Researcher: The target is a DUF4258 domain-containing protein, and the binder is a nanobody set against a site made of helices, strands and a loop.

Target: MLLKRIGYFLIGASISSIGVYFFWQKKNATFDYGMDARTLKTIRIRERVYSNEAKKVMQTSDIDSLKIEKILNFGDVDFGKGKPRQKPCAEYFVTGKKELENVSLYISRCDSTSTIQKIMIQ

Starting nanobody: QVQLVQSGGGLVQAGGSLRLSCAASVRTFSDYGVGWYRQAPGKQRELVADIYGNGSTKYADSGKGRFTISRDNAKNTVYLQMNRLKPEDTAVYYCHAERLDDPSEEAWGQGTQVTVSS

The predicted pose of the binder on its target:
């Protein structure tokens, strides 16, 4: 999965793409190929919760819920820094791209919720 | 449904090397996290190394620095290169594949014996 293909980050809708790329993506009609994209989708479809630590970062920086959701749409998952096999809730380290590449999230994904546990700005 | 076939094990002297292979019969192997586990007699099965579809890896301390996990998605195969083997590495080694977003999609390989003699 390359940066050029980031355009399919649109949840559900993409679109886009219009018919032009429809055939290329027909067999790949999921915009969710690649383990990162599928993992991020499982986080996005769950109810969002913010930890007190994460809320403090959001109150004292320019990182708001819209930027968090952008990272969940277009970010990169570093499975080695998380606990992806942990039960019942897996944990993931996700880094933003482009203007958000200095922002990383530590996320707990449970059955019904995704909790932003930490927001790290470098 | 994923099926995993292992190869590579055997008997080797301490200090030697082995490469284990785990081949999968699926079209979407990059969608799976794949790990190597080992179980010595009388012990619990323990993680040795994991590799994910995006190339991320995770290693247990017992083999860190000596063991390298890699994957070849074109061949649907994951490898465990084990160097500087010790008698303590003697165990049955299993590969395990799992889709992290759908854990019901998982499989274990059949197991291969690795025996390290002094």
């Amino acid at each position: 999965m390359l940066l050029k293909r980031i355009g399919y980050f649109l949840i559900g809708a993409s679109i886009s793409s219009i018919g032009v790329y429809f055939f290329w993506q027909k067999k790949n009609a999921t915009f969710d190929y690649g383990m990162d994209a599928r993992t991020l989708k499982t986080i996005r479809i769950r109810e969002r919760v913010y930890s007190n630590e994460a809320k403090k970062v959001m109150q004292t920086s320019d990182i708001d819920s819209l930027k968090i959701e952008k990272i969940l749409n277009f970010g990169d998952v570093d499975f080695g820094k998380g606990k992806p096999r942990q039960k019942p809730c897996a944990e993931y380290f996700v880094t933003g791209k482009k203007e958000l590449e200095n922002v990383s999230l530590y996320i707990s994904r449970c059955d019904s919720t995704s909790t932003i546990q930490k927001i790290m700005i470098q | 449904q994923v099926q995993l076939v292992q190869s590579g094990g055997g008997l080797v002297q301490a200090g030697g090397s082995l490469r284990l292979s785990c081949a999968a019969s699926v079209r979407t192997f990059s969608d799976y996290g794949v790990g190597w586990y080992r179980q010595a007699p009388g012990k619990q099965r323990e993680l040795v190394a994991d590799i994910y579809g995006n190339g991320s890896t995770k290693y247990a301390d017992s083999g860190k620095g000596r063991f390298t996990i890699s994957r070849d998605n074109a061949k649907n195969t994951v490898y465990l290169q084990m160097n500087r083997l010790k008698p303590e590495d003697t165990a049955v080694y299993y590969c395990h594949a799992e889709r992290l977003d759908d854990p019901s999609e998982e499989a274990w390989g059949q197991g291969t014996q690795v025996t390290v003699s002094s």

What does the site offer?

Modeller: The structures and every shift in binding come from computation, not experiment. Numbering is sequential along each chain, with no antibody scheme. The target presents nonpolar M35, F79 and P84, along with positively charged R38, R85, K87 and R109. All three binding loops of the nanobody, CDR1, CDR2 and CDR3, reach this surface.

Researcher: What does L100I do in CDR3?

Modeller: It is predicted to be tolerated, with no clear change, so the starting design remains the current lead. Leucine rests against target M35, F79 and P84, and its backbone hydrogen-bonds to R109. Isoleucine keeps only M35 and adds target T39, apparently an even trade.

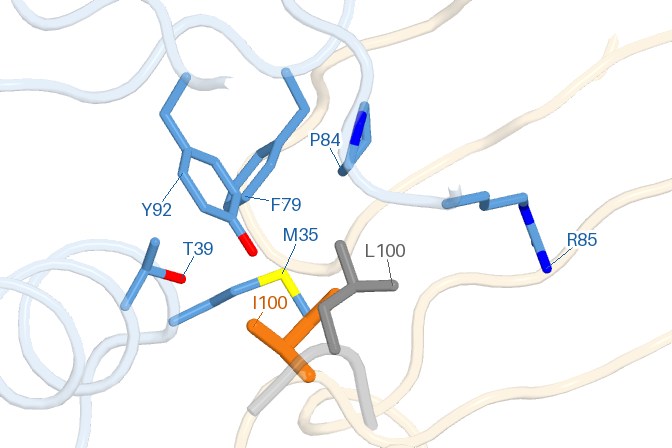
L100I near target M35, T39, F79 and P84, with the old side chain gray, the new one orange and target residues blue. Throughout, dashed lines are the polar contacts of just the one model drawn; the discussion ignores those that don't recur across predictions.

Researcher: And G33A in CDR1 with N54D in CDR2?

Modeller: A predicted gain, and this mutant becomes the current lead. Alanine's methyl group settles against target R85, which glycine only grazes. Position 54 gives up hydrogen bonds to target D36 and the V77 backbone for one to the F79 backbone, though it now lies near the like-charged D78. Binder E98 and L100 also close onto R85, and S56 bonds to the backbone of target G80. The credit cannot be divided between the substitutions.

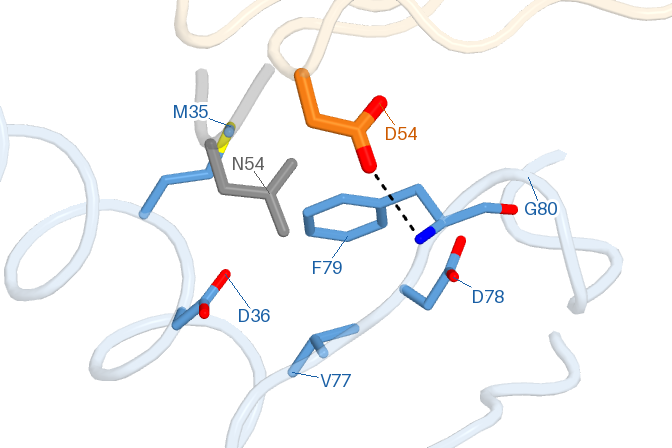
N54D beside target D36, V77, D78 and F79.

Researcher: How does K58D in CDR2 fare?

Modeller: It is expected to reduce affinity and is dropped. Lysine donates a hydrogen bond to the backbone of target G82. Aspartate, shorter and unable to donate that bond, finds no lasting partner.

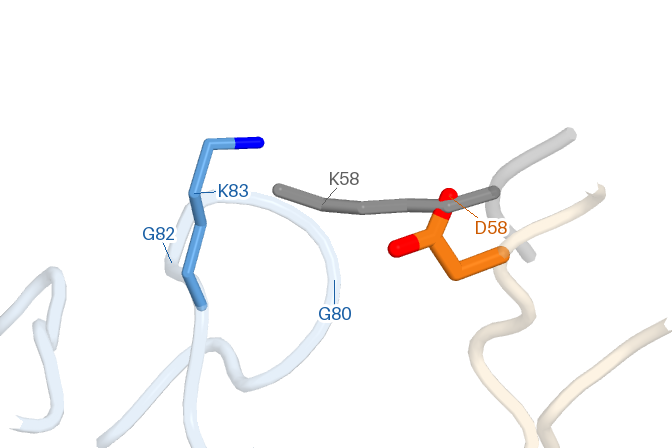
K58D with target G80, G82 and K83.

Researcher: What about G35R in CDR1 together with L100Y?

Modeller: The calculation strongly disfavors the pair and cannot place the mutant reliably. In the current lead, binder G35 skims target R85, while L100 lies against F79, P84 and R85. Both replacements are larger, so either might crowd that region.

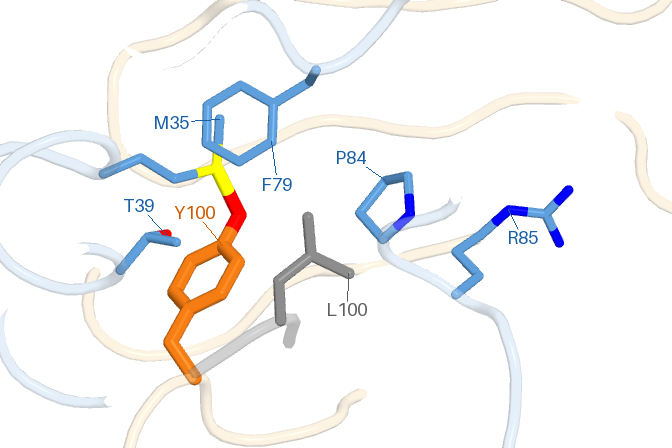
L100Y among target M35, F79, P84 and R85.

Researcher: Y52M and D54G, both in CDR2?

Modeller: A large predicted loss, with no dependable bound arrangement. Binder Y52 normally covers target F79, G80 and P84, and D54 bonds to the F79 backbone. Removing the ring and the aspartate together probably undermines the hold on this patch.

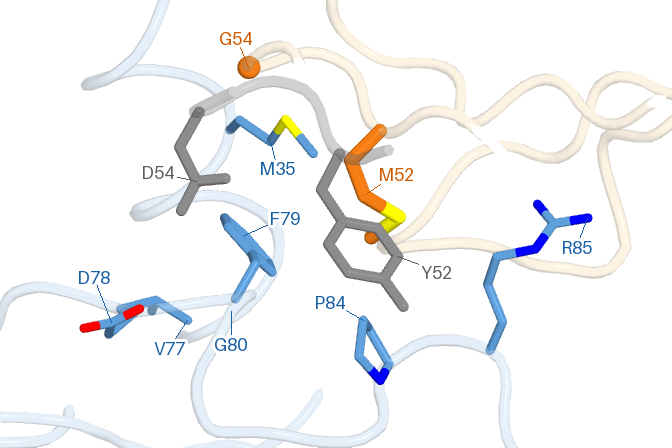
Y52M and D54G near target D78, F79, G80 and P84.

Researcher: Suppose S56V in CDR2 is combined with L100F.

Modeller: That is predicted to impair binding. Valine lacks the serine hydroxyl, and the hydrogen bond to target G80 disappears. Phenylalanine lies against target M35 and R38 instead of F79, P84 and R85, and binder D54 also leaves F79. The grip around F79 seems to loosen, though either substitution could be responsible.

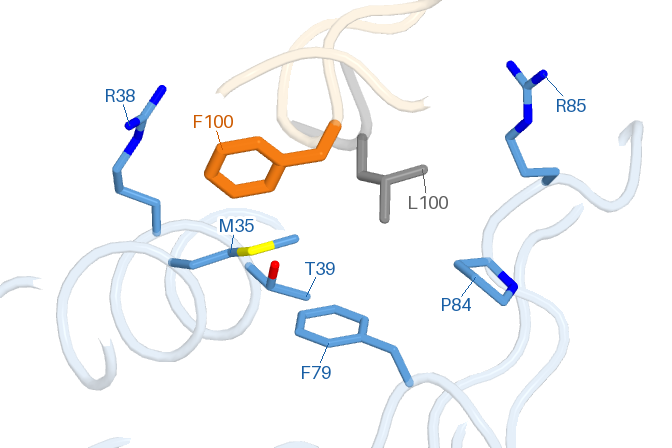
L100F with target M35, R38, F79 and P84.

Researcher: What happens with R99D in CDR3?

Modeller: It is expected to enhance affinity and joins the current lead. Arginine puts a positive charge near target R38, whereas aspartate forms a salt bridge with it. Turning repulsion into attraction is the likely benefit. New hydrogen bonds also link binder A33, L100 and D101 to target R85, R109 and T39 respectively, although L100 eases off R85.

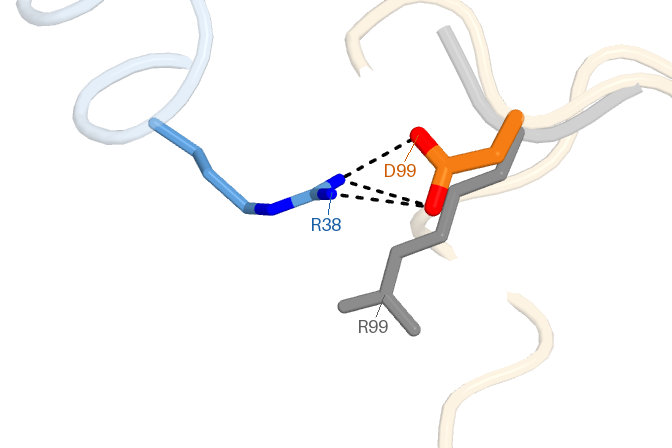
R99D beside target R38.

Researcher: And D50N in CDR2?

Modeller: It is predicted to be severely damaging, and the nanobody's position becomes uncertain. Binder D50 sits against target R85 in a salt bridge. Asparagine is nearly the same size but neutral, which suggests that the charge matters.

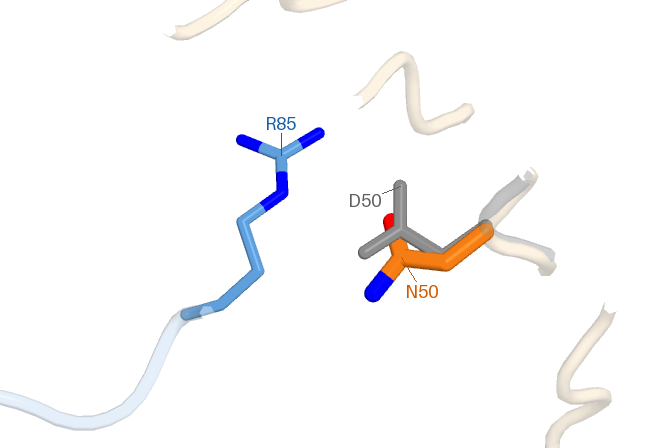
D50N overlaid on the earlier design's pose, with target R85.

Researcher: What does D31I do in CDR1?

Modeller: The calculation favors it, making this mutant the current lead. A salt bridge to target R38 gives way to packing against the same residue. Binder S30 gains contact with target F31, while binder K58 loses its packing against G80. With binder D99 and D101 already pairing with R38, another acid may be dispensable.

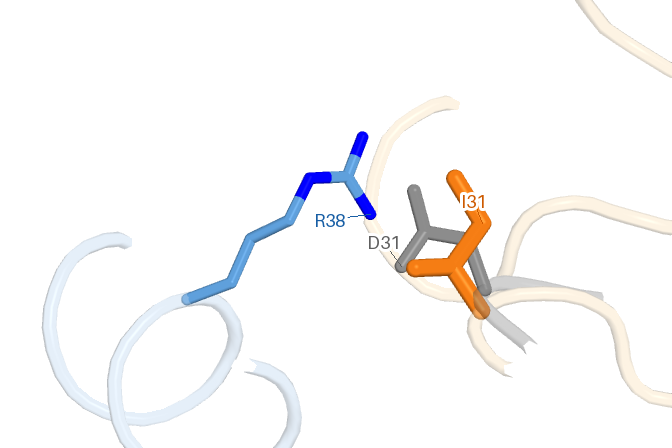
D31I next to target R38.

Researcher: How does D50N behave in this background?

Modeller: Again there is a large predicted loss, with no trustworthy placement. The substitution at binder position 31 apparently does not make up for losing the salt bridge to target R85.

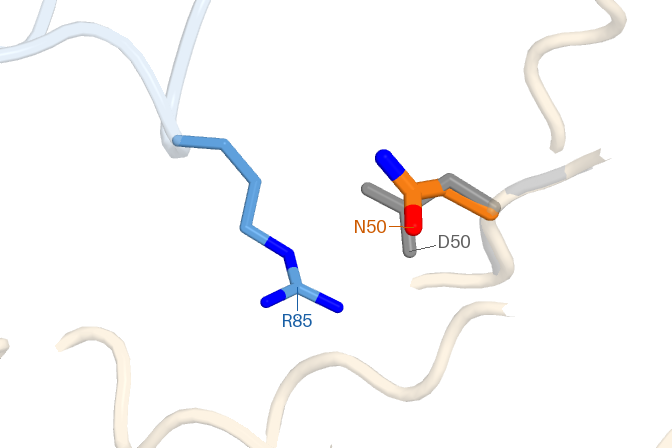
D50N superimposed on the earlier design's pose, beside target R85.

Researcher: What about Y52D?

Modeller: It is expected to reduce affinity sharply, and no convincing complex emerges. A small, charged aspartate is probably a poor substitute for the broad ring lying across target F79, G80 and P84.

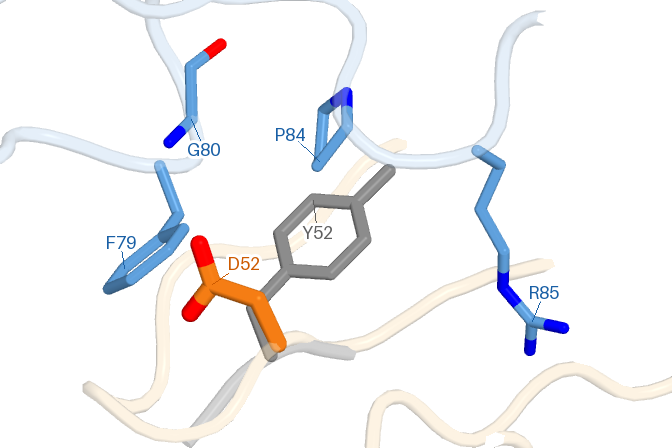
Y52D laid onto the earlier design's pose, near target F79, G80 and P84.

Researcher: And S30P in CDR1 with Y52R?

Modeller: This pair is heavily disfavored by the calculation, leaving its contacts unknown. Proline could distort the loop where binder S30 meets target F31, and arginine replaces the aromatic ring with a positive charge near an already positive surface. Their effects cannot be separated.

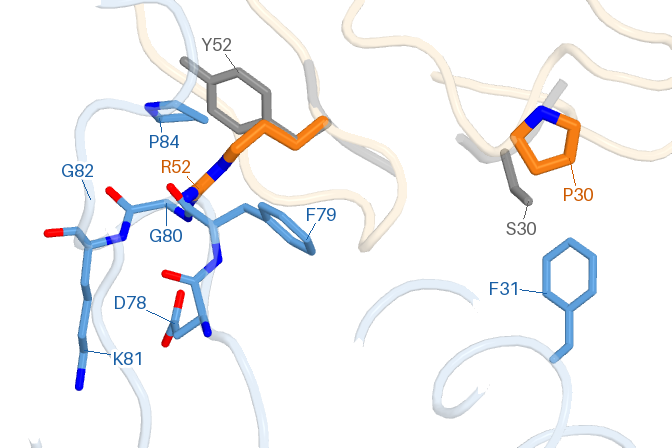
Y52R and S30P on the earlier design's pose, with target F31, F79, G80 and P84.

Researcher: What comes of K58D with D99R?

Modeller: Together they are predicted to impair binding greatly. The bond to target G82 goes, and the salt bridge to target R38 reverts to a meeting of like charges. Binder Y52 also loses contact with G80, and D101 loses its hydrogen bonds to target T39. Earlier single substitutions favor both K58 and D99, so both changes probably contribute.

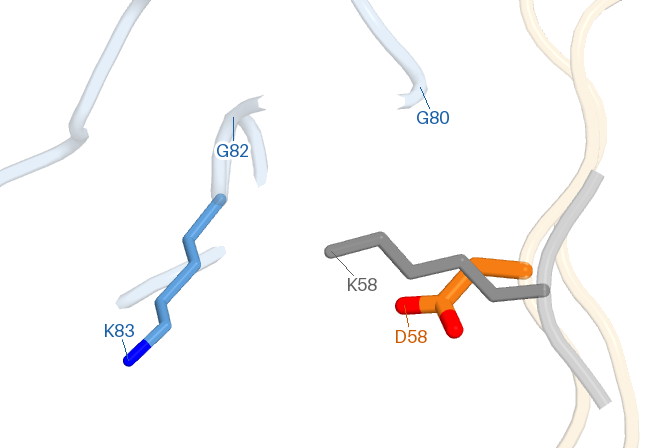
K58D near target G80, G82 and K83.

Researcher: How about A33Q?

Modeller: A large predicted loss, without a reliable binding geometry. Alanine fits against target R85 and hydrogen-bonds to it through the backbone. The longer, polar glutamine may disturb that close fit.

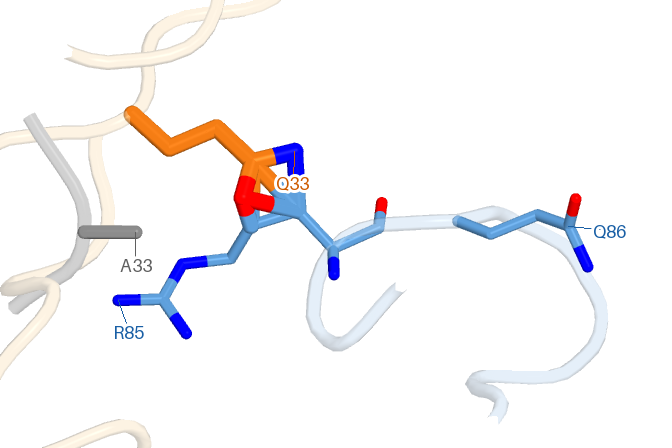
A33Q beside target R85 and Q86.

Researcher: And D50Q?

Modeller: It is predicted to be very damaging, with the bound position unresolved. Glutamine reaches farther than asparagine but is equally neutral, again pointing to a need for negative charge beside target R85.

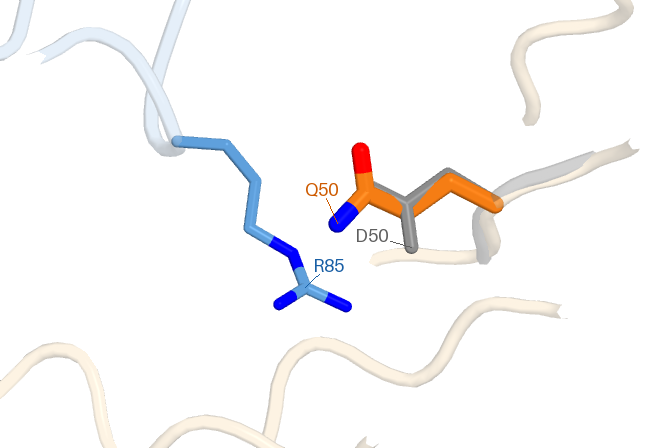
D50Q overlaid on the earlier design's pose, with target R85.

Researcher: What does Y52T give?

Modeller: The calculation strongly disfavors it and settles on no credible complex. Threonine keeps a hydroxyl but is presumably too small to span target F79, G80 and P84. Every replacement tried here removes the ring, which looks like the important feature.

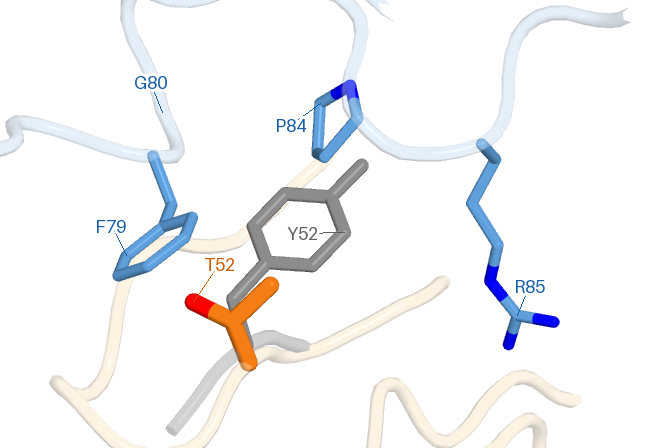
Y52T on the earlier design's pose, near target F79, G80 and P84.

Researcher: How does A33M compare with the current lead?

Modeller: It is expected to reduce affinity. Methionine touches target P84 as well as R85, but the backbone bond to R85 is lost. Binder E98, L100 and D101 lose packing against target R85, P84 and R38 respectively, although L100 picks up target M35 and Y92. The flexible chain seems to fit only at its neighbors' expense.

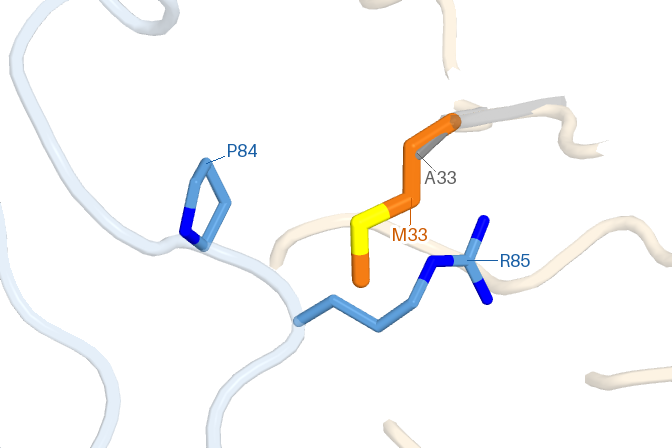
A33M with target P84 and R85.

Researcher: What about G35R alone?

Modeller: A large predicted loss, with no well-defined docking. Where glycine just brushes target R85, arginine probably brings both crowding and repulsion. This could account for the earlier result with L100Y, so the effect of that tyrosine remains unknown.

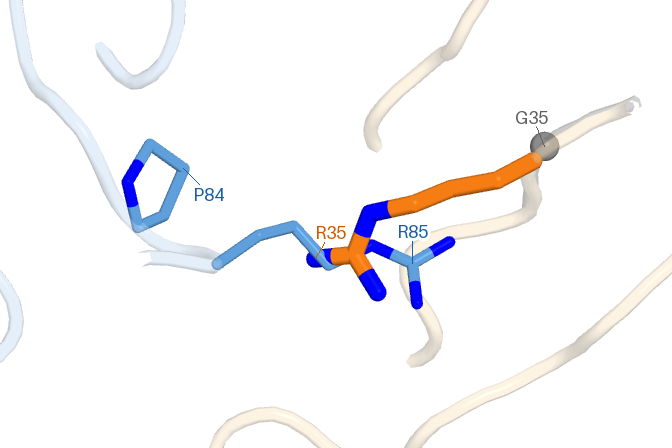
G35R laid onto the earlier design's pose, beside target P84 and R85.

Researcher: And I31N?

Modeller: It is predicted to be tolerated, with little difference, and the current lead keeps isoleucine. Both side chains lean on target R38. Since polar asparagine does about as well, the predicted gain from D31I may owe more to removing aspartate than to adding a hydrophobic group. The contacts do not explain why giving up that salt bridge helps.

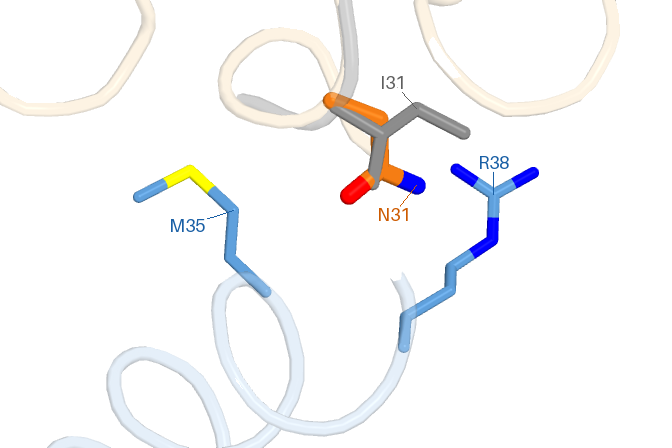
I31N near target M35 and R38.

Researcher: Which design is best overall?

Modeller: The one carrying D31I, G33A, N54D and R99D. It shows a large predicted gain over the start, and its interface is modelled with confidence.

Final nanobody: QVQLVQSGGGLVQAGGSLRLSCAASVRTFSIYAVGWYRQAPGKQRELVADIYGDGSTKYADSGKGRFTISRDNAKNTVYLQMNRLKPEDTAVYYCHAEDLDDPSEEAWGQGTQVTVSS

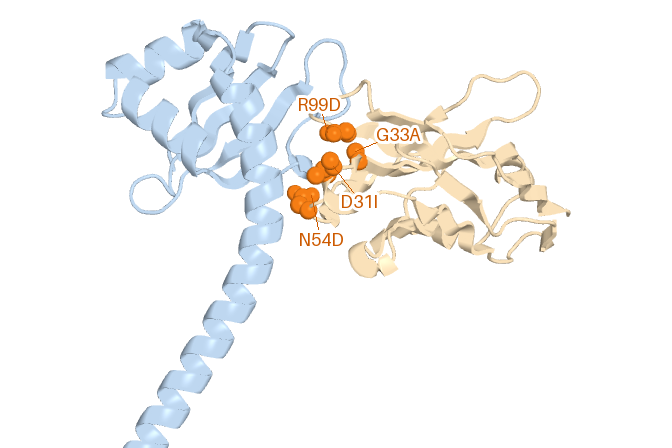
The whole final complex, with the target pale blue, the binder pale orange and side chains that differ from the start as orange spheres.

Researcher: What does this target want from a binder?

Modeller: The predictions favor acids placed against the target's arginines. Binder D50 and E98 pair with target R85, supported by hydrogen bonds from H96, while binder D99 and D101 pair with target R38. Substitutions directly support D50 and D99, whereas the case for the others rests on modelled contacts. Acid is not favored everywhere: at binder position 31, neutral isoleucine or asparagine is preferred.

Along the target's stretch from F79 to P84, the predictions favor an aromatic ring at binder position 52, an aliphatic side chain at 100, and hydrogen bonds from binder D54, S56 and K58 to the target backbone. Binder positions 33 and 35 do best small, probably to leave room for target R85. The changes to avoid in the binder, by these predictions, are adding bulk at those two positions, neutralizing D50, removing the Y52 ring, making position 58 acidic and putting a positive charge at 99.